Scientist: How does a nanobody grip a patch that mixes polar amide side chains and exposed backbone with a few hydrophobic groups? That is the problem at this site on XlyA, an N-acetylmuramoyl-L-alanine amidase from Bacillaceae.

The target sequence is: MNLIETSDLTKYDASNEEVYHIVKKGDSVSGLAKAYGSTQVQIQQWNGLVDLSLIKVNQRLRVNEF

The starting nanobody, numbered sequentially rather than by an antibody scheme, is: QVQLQESGGGLVQAGGSLRLSCAASGSTSSVFIMGWYRQAPGKEREQVAGIFNNGKTYYADSVKGRFTISRDNDTVYLQMNSLKPEDTAVYYCAAAALLPGSSDYTKTYWGQGTQVTVSS

Co-folded model of the target and the binder:
Amino acid sequence: MNLIETSDLTKYDASNEEVYHIVKKGDSVSGLAKAYGSTQVQIQQWNGLVDLSLIKVNQRLRVNEF
Amino acid sequence: QVQLQESGGGLVQAGGSLRLSCAASGSTSSVFIMGWYRQAPGKEREQVAGIFNNGKTYYADSVKGRFTISRDNDTVYLQMNSLKPEDTAVYYCAAAALLPGSSDYTKTYWGQGTQVTVSS
């Protein structure tokens, strides 16, 4: 049993960075909000979206609070 | 209920400019973002720009540096410079408002659209 490297895993906390999701077929803002622990209005605000239902495949959306 | 009235569309030569206006009326107090979408024949409607109540702005990559969205009270403007034939579309004003009693549900209101045609 190896006890090393636990400290190295804690150094790579990505929670301090913006996370972007590339929209794929079947995605919805409500589903992304649930998956990333955000709200629909937050995603709307971070990305300047007026209509949440009009996202396009390959659109890059910020999905986390930073 | 929010009503949106667009104006300012028309025909312009490539390289030219147009300014679109969108006046919002009705129950506008819950509107927190307004913006512009466009739809060319045979294509999906796409967001071009948005502006929040606090003045923060967003642009699609295809229009950055050429289009400027601005707001004066309940009227939103889209200044379109360096127009290209690819910008030819019906442009729609849109507004999102929070539903009463909700912090996460919104309704989108739409104008009827104004045609922009850019000739080469």
């Amino acid at each position: 049993m190896n006890l090393i490297e636990t400290s190295d895993l804690t150094k790579y906390d990505a929670s301090n960075e913006e996370v972007y999701h590339i929209v794929k077929k079947g995605d919805s803002v409500s589903g992304l909000a649930k998956a990333y622990g955000s709200t629909q209005v937050q995603i709307q605000q971070w990305n300047g979206l007026v209509d949440l239902s009009l996202i396009k495949v390959n659109q890059r959306l910020r999905v986390n609070e930073f | 209920q929010v009503q949106l009235q667009e104006s300012g569309g028309g025909l312009v030569q490539a390289g030219g400019s147009l300014r679109l206006s969108c006046a919002a009326s009705g129950s506008t107090s819950s509107v927190f973002i307004m913006g512009w979408y466009r739809q060319a024949p045979g294509k999906e409607r796409e967001q071009v720009a948005g502006i929040f109540n606090n003045g923060k702005t967003y642009y699609a990559d295809s229009v950055k540096g050429r289009f400027t969205i601005s707001r004066d009270n309940d009227t939103v403007y889209l200044q379109m410079n360096s127009l290209k034939p690819e910008d030819t579309a019906v442009y729609y004003c849109a507004a999102a408002a929070l539903l009463p009693g909700s912090s996460d549900y919104t309704k989108t209101y739409w104008g009827q659209g104004t045609q922009v045609t850019v000739s080469s």

Colleague: All structures and outcomes here are computed predictions about the interface, not measurements. At the start, binder Ile33, Tyr37, Ala94 and Ala96 surround Val50 in a target loop. CDR2 lies along target residues 45 to 48, and CDR3 reaches target residues 39 to 41.

Scientist: What does the opening round, Gly50→Ser/Tyr58→Phe in CDR2, do?

Colleague: It is expected to enhance affinity greatly, and becomes the parent sequence for further edits. Binder Gly50 only grazes target Gly48, whereas serine hydrogen-bonds to its backbone. Phe58 gives up tyrosine's hydrogen bonds to the backbone of target Gln45 and Trp46, but still rests against target Trp46, Asn47 and Gly48. The edits arrive together, so neither takes sole credit.

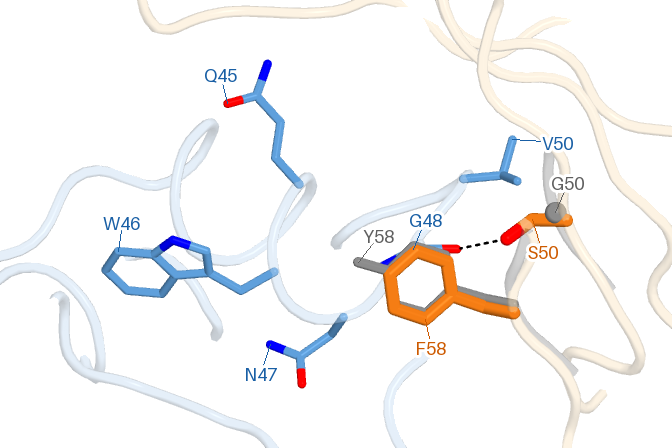
Gly50→Ser/Tyr58→Phe, with old side chains gray, new ones orange, and target Gln45 to Gly48 and Val50 blue. Here and below, any dashes link polar atoms that lie close in one sampled model; the discussion ignores those that don't recur across predictions.

Scientist: And Ile33→Trp, in CDR1?

Colleague: That is expected to reduce affinity sharply, so the parent sequence stays. Isoleucine fits against target Gly48 and Val50, but with tryptophan no reliable binding arrangement emerges. The indole is probably too bulky.

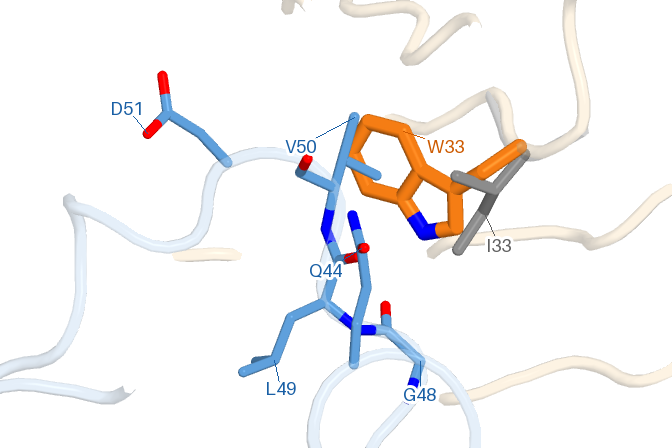
Ile33→Trp overlaid on the parent's pose, near target Gly48, Leu49 and Val50.

Scientist: What about Ile33→Phe/Thr108→Ser?

Colleague: A large reduction in affinity is expected, and both edits are dropped. They alter the same CDR1 contact and CDR3's contact with target Asp51. The variant cannot be placed with confidence, which leaves the cause unresolved.

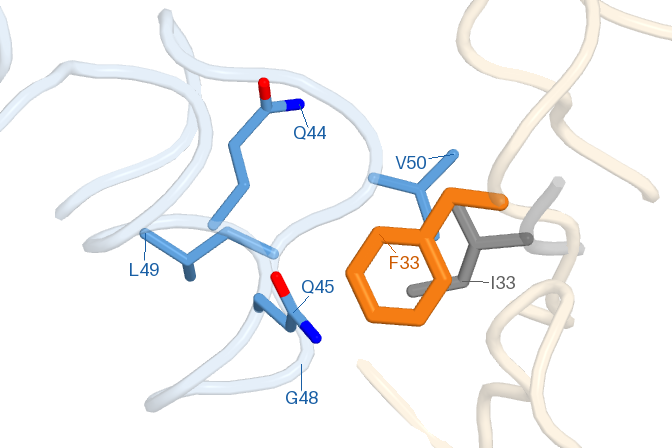
Ile33→Phe beside target Gln44, Gly48 and Val50.

Scientist: How does Phe58→Tyr/Tyr105→Arg fare?

Colleague: The pair is expected to reduce affinity and is not kept. The restored tyrosine touches target Asn47 and Gly48, but loses target Trp46 and does not recover its original hydrogen bonds. In CDR3, Tyr105 brushes target Val41, while arginine finds no lasting partner. Either edit could be responsible.

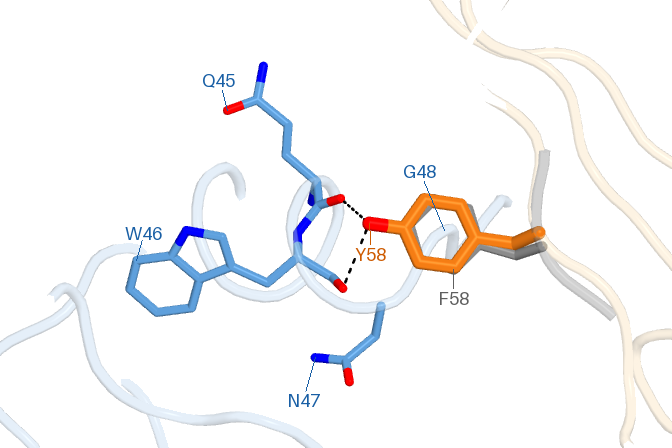
Phe58→Tyr beside target Trp46, Asn47 and Gly48.

Scientist: And Ile33→Trp/Ala96→Leu?

Colleague: Predicted affinity falls steeply, so the parent sequence stands. Both original side chains touch target Val50, and enlarging them leaves no trustworthy model of the complex. Tryptophan alone already does that, so this says little about leucine in CDR3.

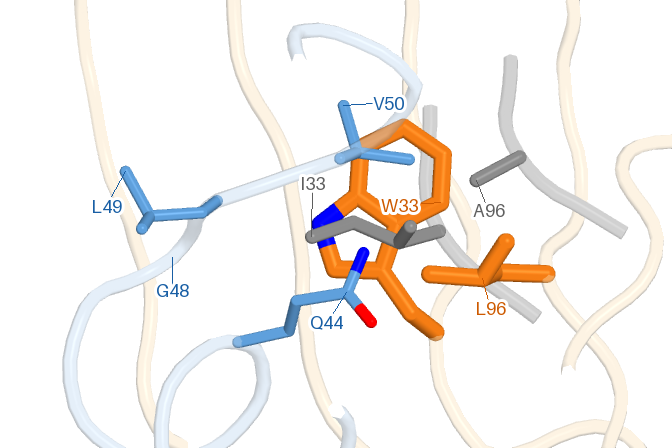
Ile33→Trp/Ala96→Leu near target Gly48, Leu49 and Val50.

Scientist: What comes of Ile33→Leu/Phe58→Leu?

Colleague: It is expected to reduce affinity greatly and is discarded. The binder's placement becomes uncertain. Both positions, which flank target Gly48 in the parent sequence, remain hydrophobic, suggesting that shape matters at one or both.

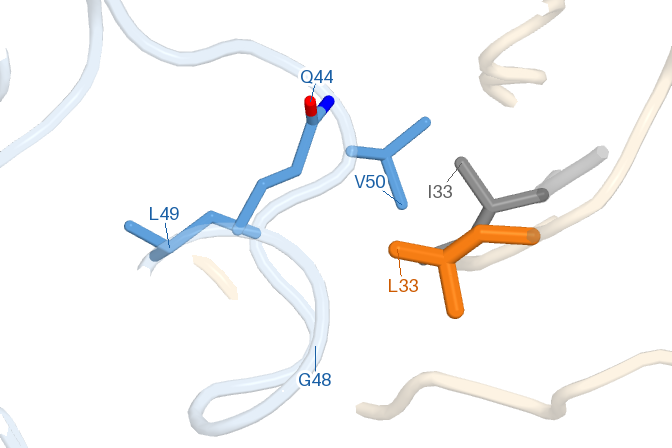
Ile33→Leu with target Gln44, Gly48 and Val50.

Scientist: What about Phe58→Gly alone?

Colleague: Reduced affinity is expected, so phenylalanine stays. Glycine has nothing to lay against target Trp46, Asn47 and Gly48. Binder Thr106 and Thr108 gain hydrogen bonds elsewhere, but these apparently cannot make up for the ring.

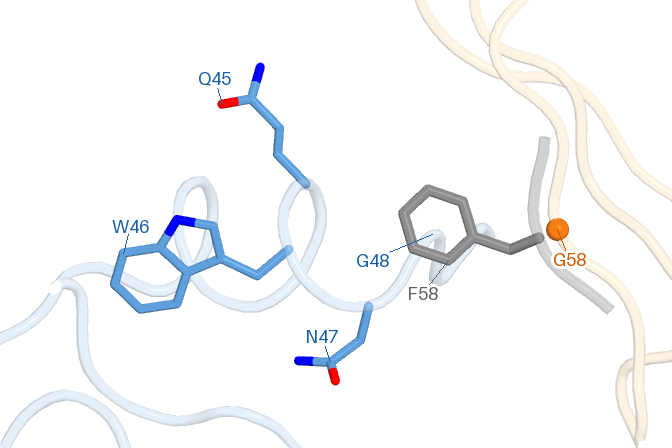
Phe58→Gly opposite target Gln45 to Gly48.

Scientist: And Ala94→Leu, at the base of CDR3?

Colleague: This edit is expected to reduce affinity substantially and is set aside. Leucine touches target Val50 as alanine does, but binder Gln47 loses its hydrogen bond to that valine's backbone. Although new contacts appear elsewhere, the extra bulk may unsettle the target loop.

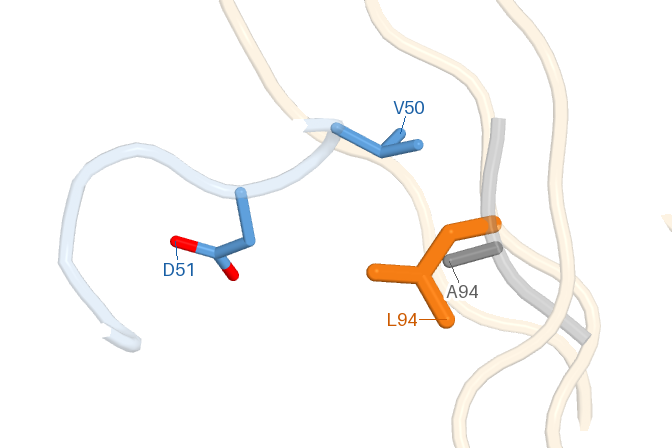
Ala94→Leu next to target Val50 and Asp51.

Scientist: How does Ala94→Ile compare with the parent sequence?

Colleague: It is also expected to reduce affinity, though less severely, and alanine remains. Isoleucine reaches target Asp51 as well as Val50. However, binder Tyr37 loses contact with that valine, and binder Glu46 loses its salt bridge to target Lys56. A local gain seems to cost contacts elsewhere.

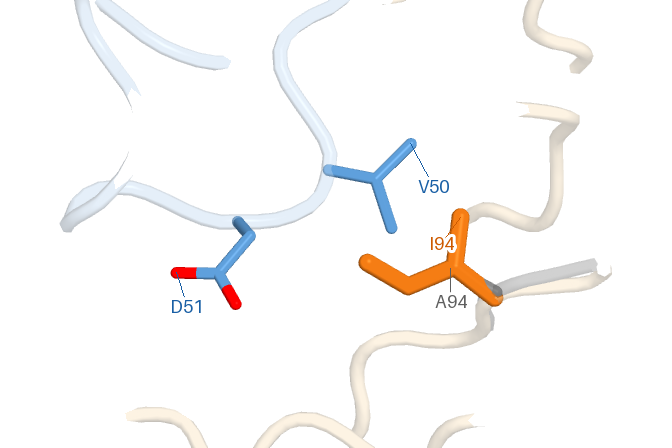
Ala94→Ile next to target Val50 and Asp51.

Scientist: What does Phe58→Leu/Ala94→Val give?

Colleague: Much lower predicted affinity, so neither edit carries forward. It removes the ring beside target Trp46 and adds branching beside target Val50. With no dependable pose, the two effects cannot be separated.

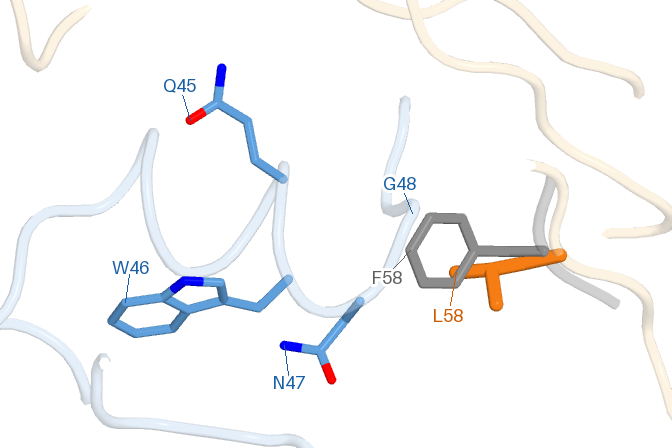
Phe58→Leu alongside target Trp46, Asn47 and Gly48.

Scientist: And Thr106→Ser, in CDR3?

Colleague: That is expected to enhance affinity, and it joins the parent sequence. Threonine only skims target Val41, Gln44 and Leu52, whereas serine hydrogen-bonds to that glutamine. Losing the methyl may let the hydroxyl turn toward the amide. Binder Phe32 and Leu98 also settle against target Val41, while binder Asp104 trades hydrogen bonds to the backbone of target Gln40 and Val41 for packing against target Thr39.

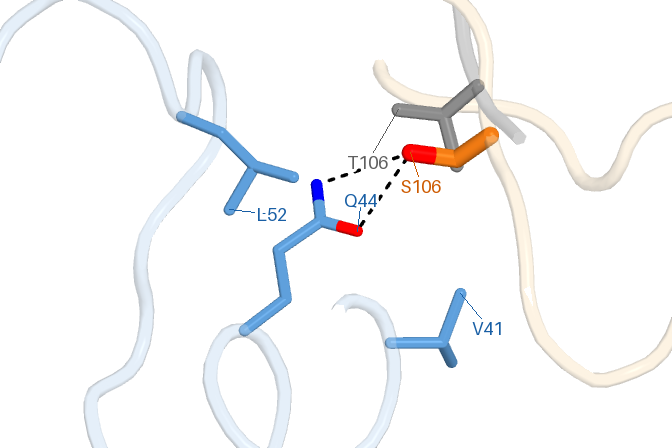
Thr106→Ser among target Val41, Gln44 and Leu52.

Scientist: What about Phe52→Leu, in CDR2?

Colleague: Enhanced affinity is expected, making this the new parent sequence. Phenylalanine touches target Gln45 and Gly48, while leucine keeps only the glutamine. The contacts alone do not explain the gain.

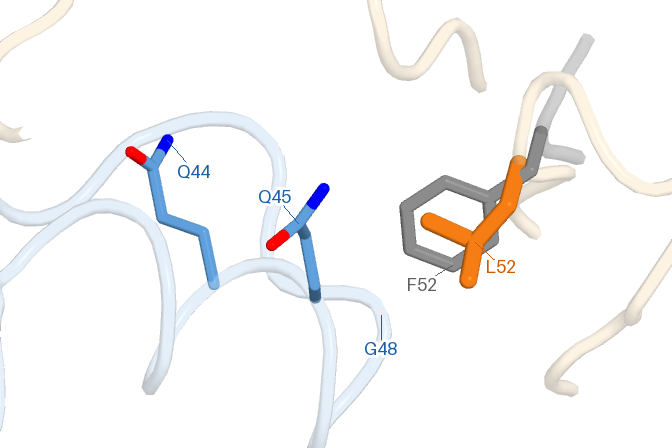
Phe52→Leu near target Gln44, Gln45 and Gly48.

Scientist: What does Ile33→Phe do by itself?

Colleague: It is expected to reduce affinity greatly, so isoleucine stays. The ring adds target Gln44 and Leu49 to the existing contacts, and the hydrogen bond to target Val50's backbone passes from binder Gln47 to binder Tyr37. Touching more residues need not mean fitting better, and the ring may be displacing the loop.

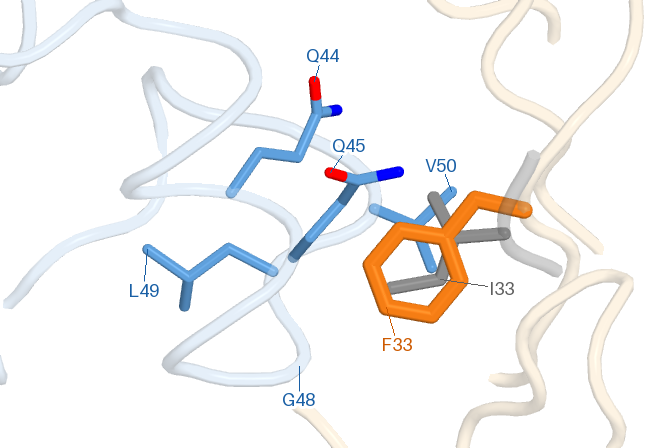
Ile33→Phe with target Gln44, Gly48, Leu49 and Val50.

Scientist: And Leu98→Ile, in CDR3?

Colleague: Predicted affinity is essentially unchanged, and leucine is retained. Both isomers lean on target Val41, so this hydrophobic contact appears to tolerate either branching pattern.

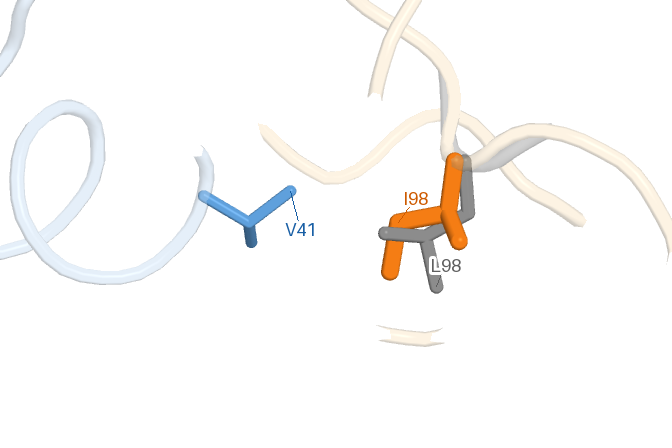
Leu98→Ile beside target Val41.

Scientist: How does the round with Ser106→Lys go?

Colleague: Lysine is expected to reduce affinity and is not adopted. The hydrogen bond to target Gln44 disappears, and the long, charged chain finds no stable replacement. Binder Asp104, Tyr105 and Thr108 lose contacts too, suggesting that the disturbance spreads along CDR3.

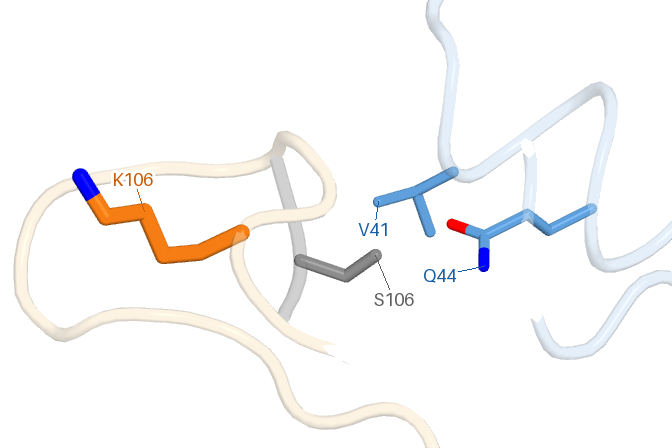
Ser106→Lys near target Val41 and Gln44.

Scientist: What about Gly35→Met, in CDR1?

Colleague: A severe drop in affinity is expected, so glycine remains. It sits just within reach of target Val50, and the methionine variant yields no convincing complex. There is probably no room for a long side chain.

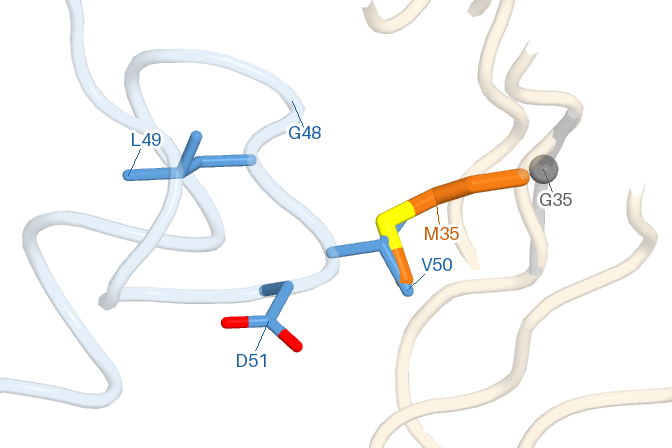
Gly35→Met overlaid on the parent's pose, near target Gly48 to Asp51.

Scientist: And Ala95→Glu, in CDR3?

Colleague: It is expected to leave affinity about the same, and the parent sequence stands. Either residue scarcely meets target Val50, although binder Ala94 loses its contact there. The side chain may point away from the interface, which would explain why a charge is tolerated.

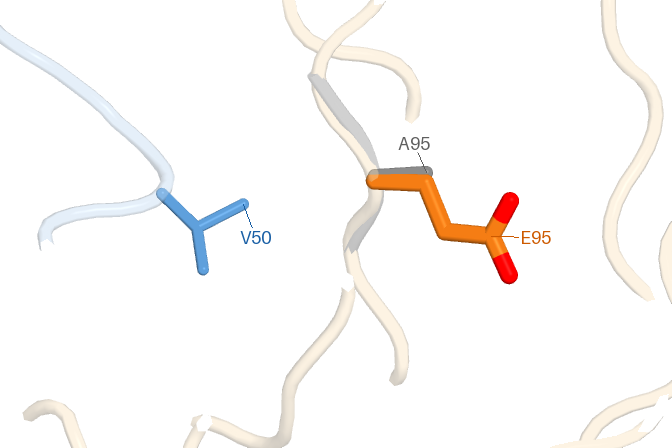
Ala95→Glu with target Val50.

Scientist: What does Asp104→Met do?

Colleague: No real change in affinity is expected, so aspartate stays. Both residues lie against target Thr39 and form a backbone-to-backbone hydrogen bond with target Val41. Such a bond needs no particular side chain, which may account for the tolerance.

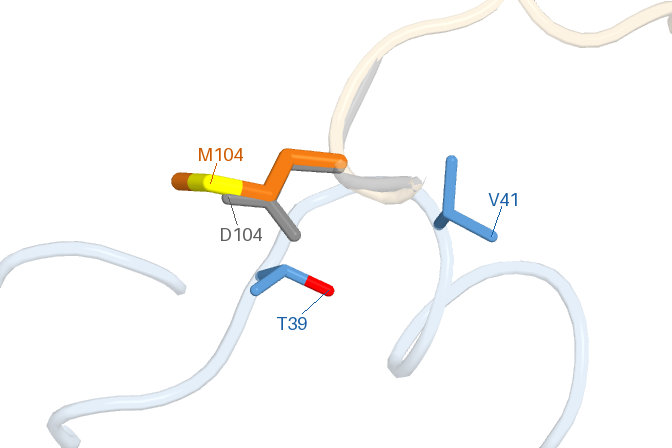
Asp104→Met beside target Thr39 and Val41.

Scientist: And Tyr105→Leu?

Colleague: Predicted affinity holds roughly steady, and tyrosine is kept. Its ring rests on target Gln40, whereas leucine only brushes target Gln40 and Val41, so that packing seems to contribute little.

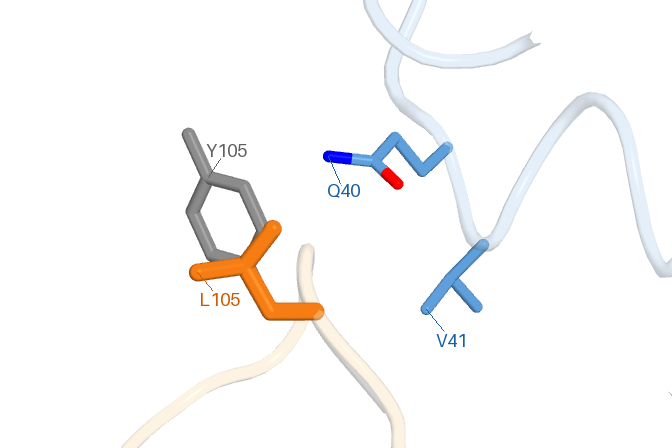
Tyr105→Leu beside target Gln40 and Val41.

Scientist: Which design comes out best overall?

Colleague: The one carrying Gly50→Ser/Phe52→Leu/Tyr58→Phe/Thr106→Ser, which is expected to have far higher affinity than the start and has a confidently modelled interface.

Its sequence is: QVQLQESGGGLVQAGGSLRLSCAASGSTSSVFIMGWYRQAPGKEREQVASILNNGKTFYADSVKGRFTISRDNDTVYLQMNSLKPEDTAVYYCAAAALLPGSSDYSKTYWGQGTQVTVSS

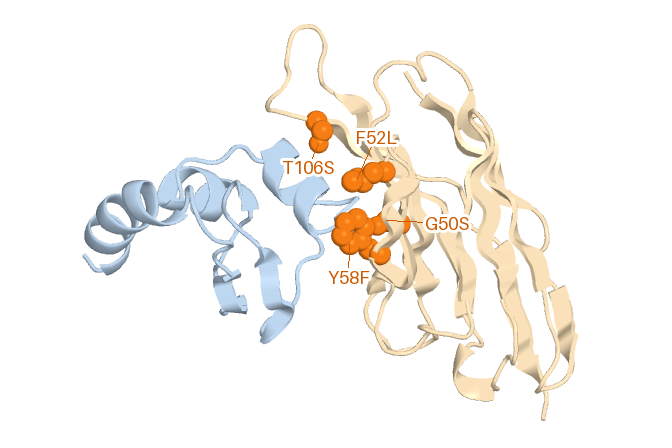
The final complex, with the target pale blue, the binder pale orange and side chains that differ from the start as orange spheres.

Scientist: So what does this target want from a binder?

Colleague: The predictions favor a close-fitting pocket for target Val50, lined by binder Ile33, Tyr37, Ala94, Ala96 and Thr108, with Gly35 leaving space. Polar side chains hold that loop's backbone: binder Tyr37, Gln47, Ser50 and Thr108 all hydrogen-bond to it. In the final framework, Trp110 meets target Asp51 and Leu54, and Glu44 pairs with target Lys56.

Around this core, they favor phenylalanine at binder position 58 against target Trp46 to Gly48, leucine at 52 against target Gln45, and serine's small hydroxyl at 106 for target Gln44. Binder positions 95, 98, 104 and 105 each tolerate the single edit tried, without benefit. The predictions argue against stripping the ring from 58, putting lysine at 106 and, above all, adding bulk at 33, 35 or 94.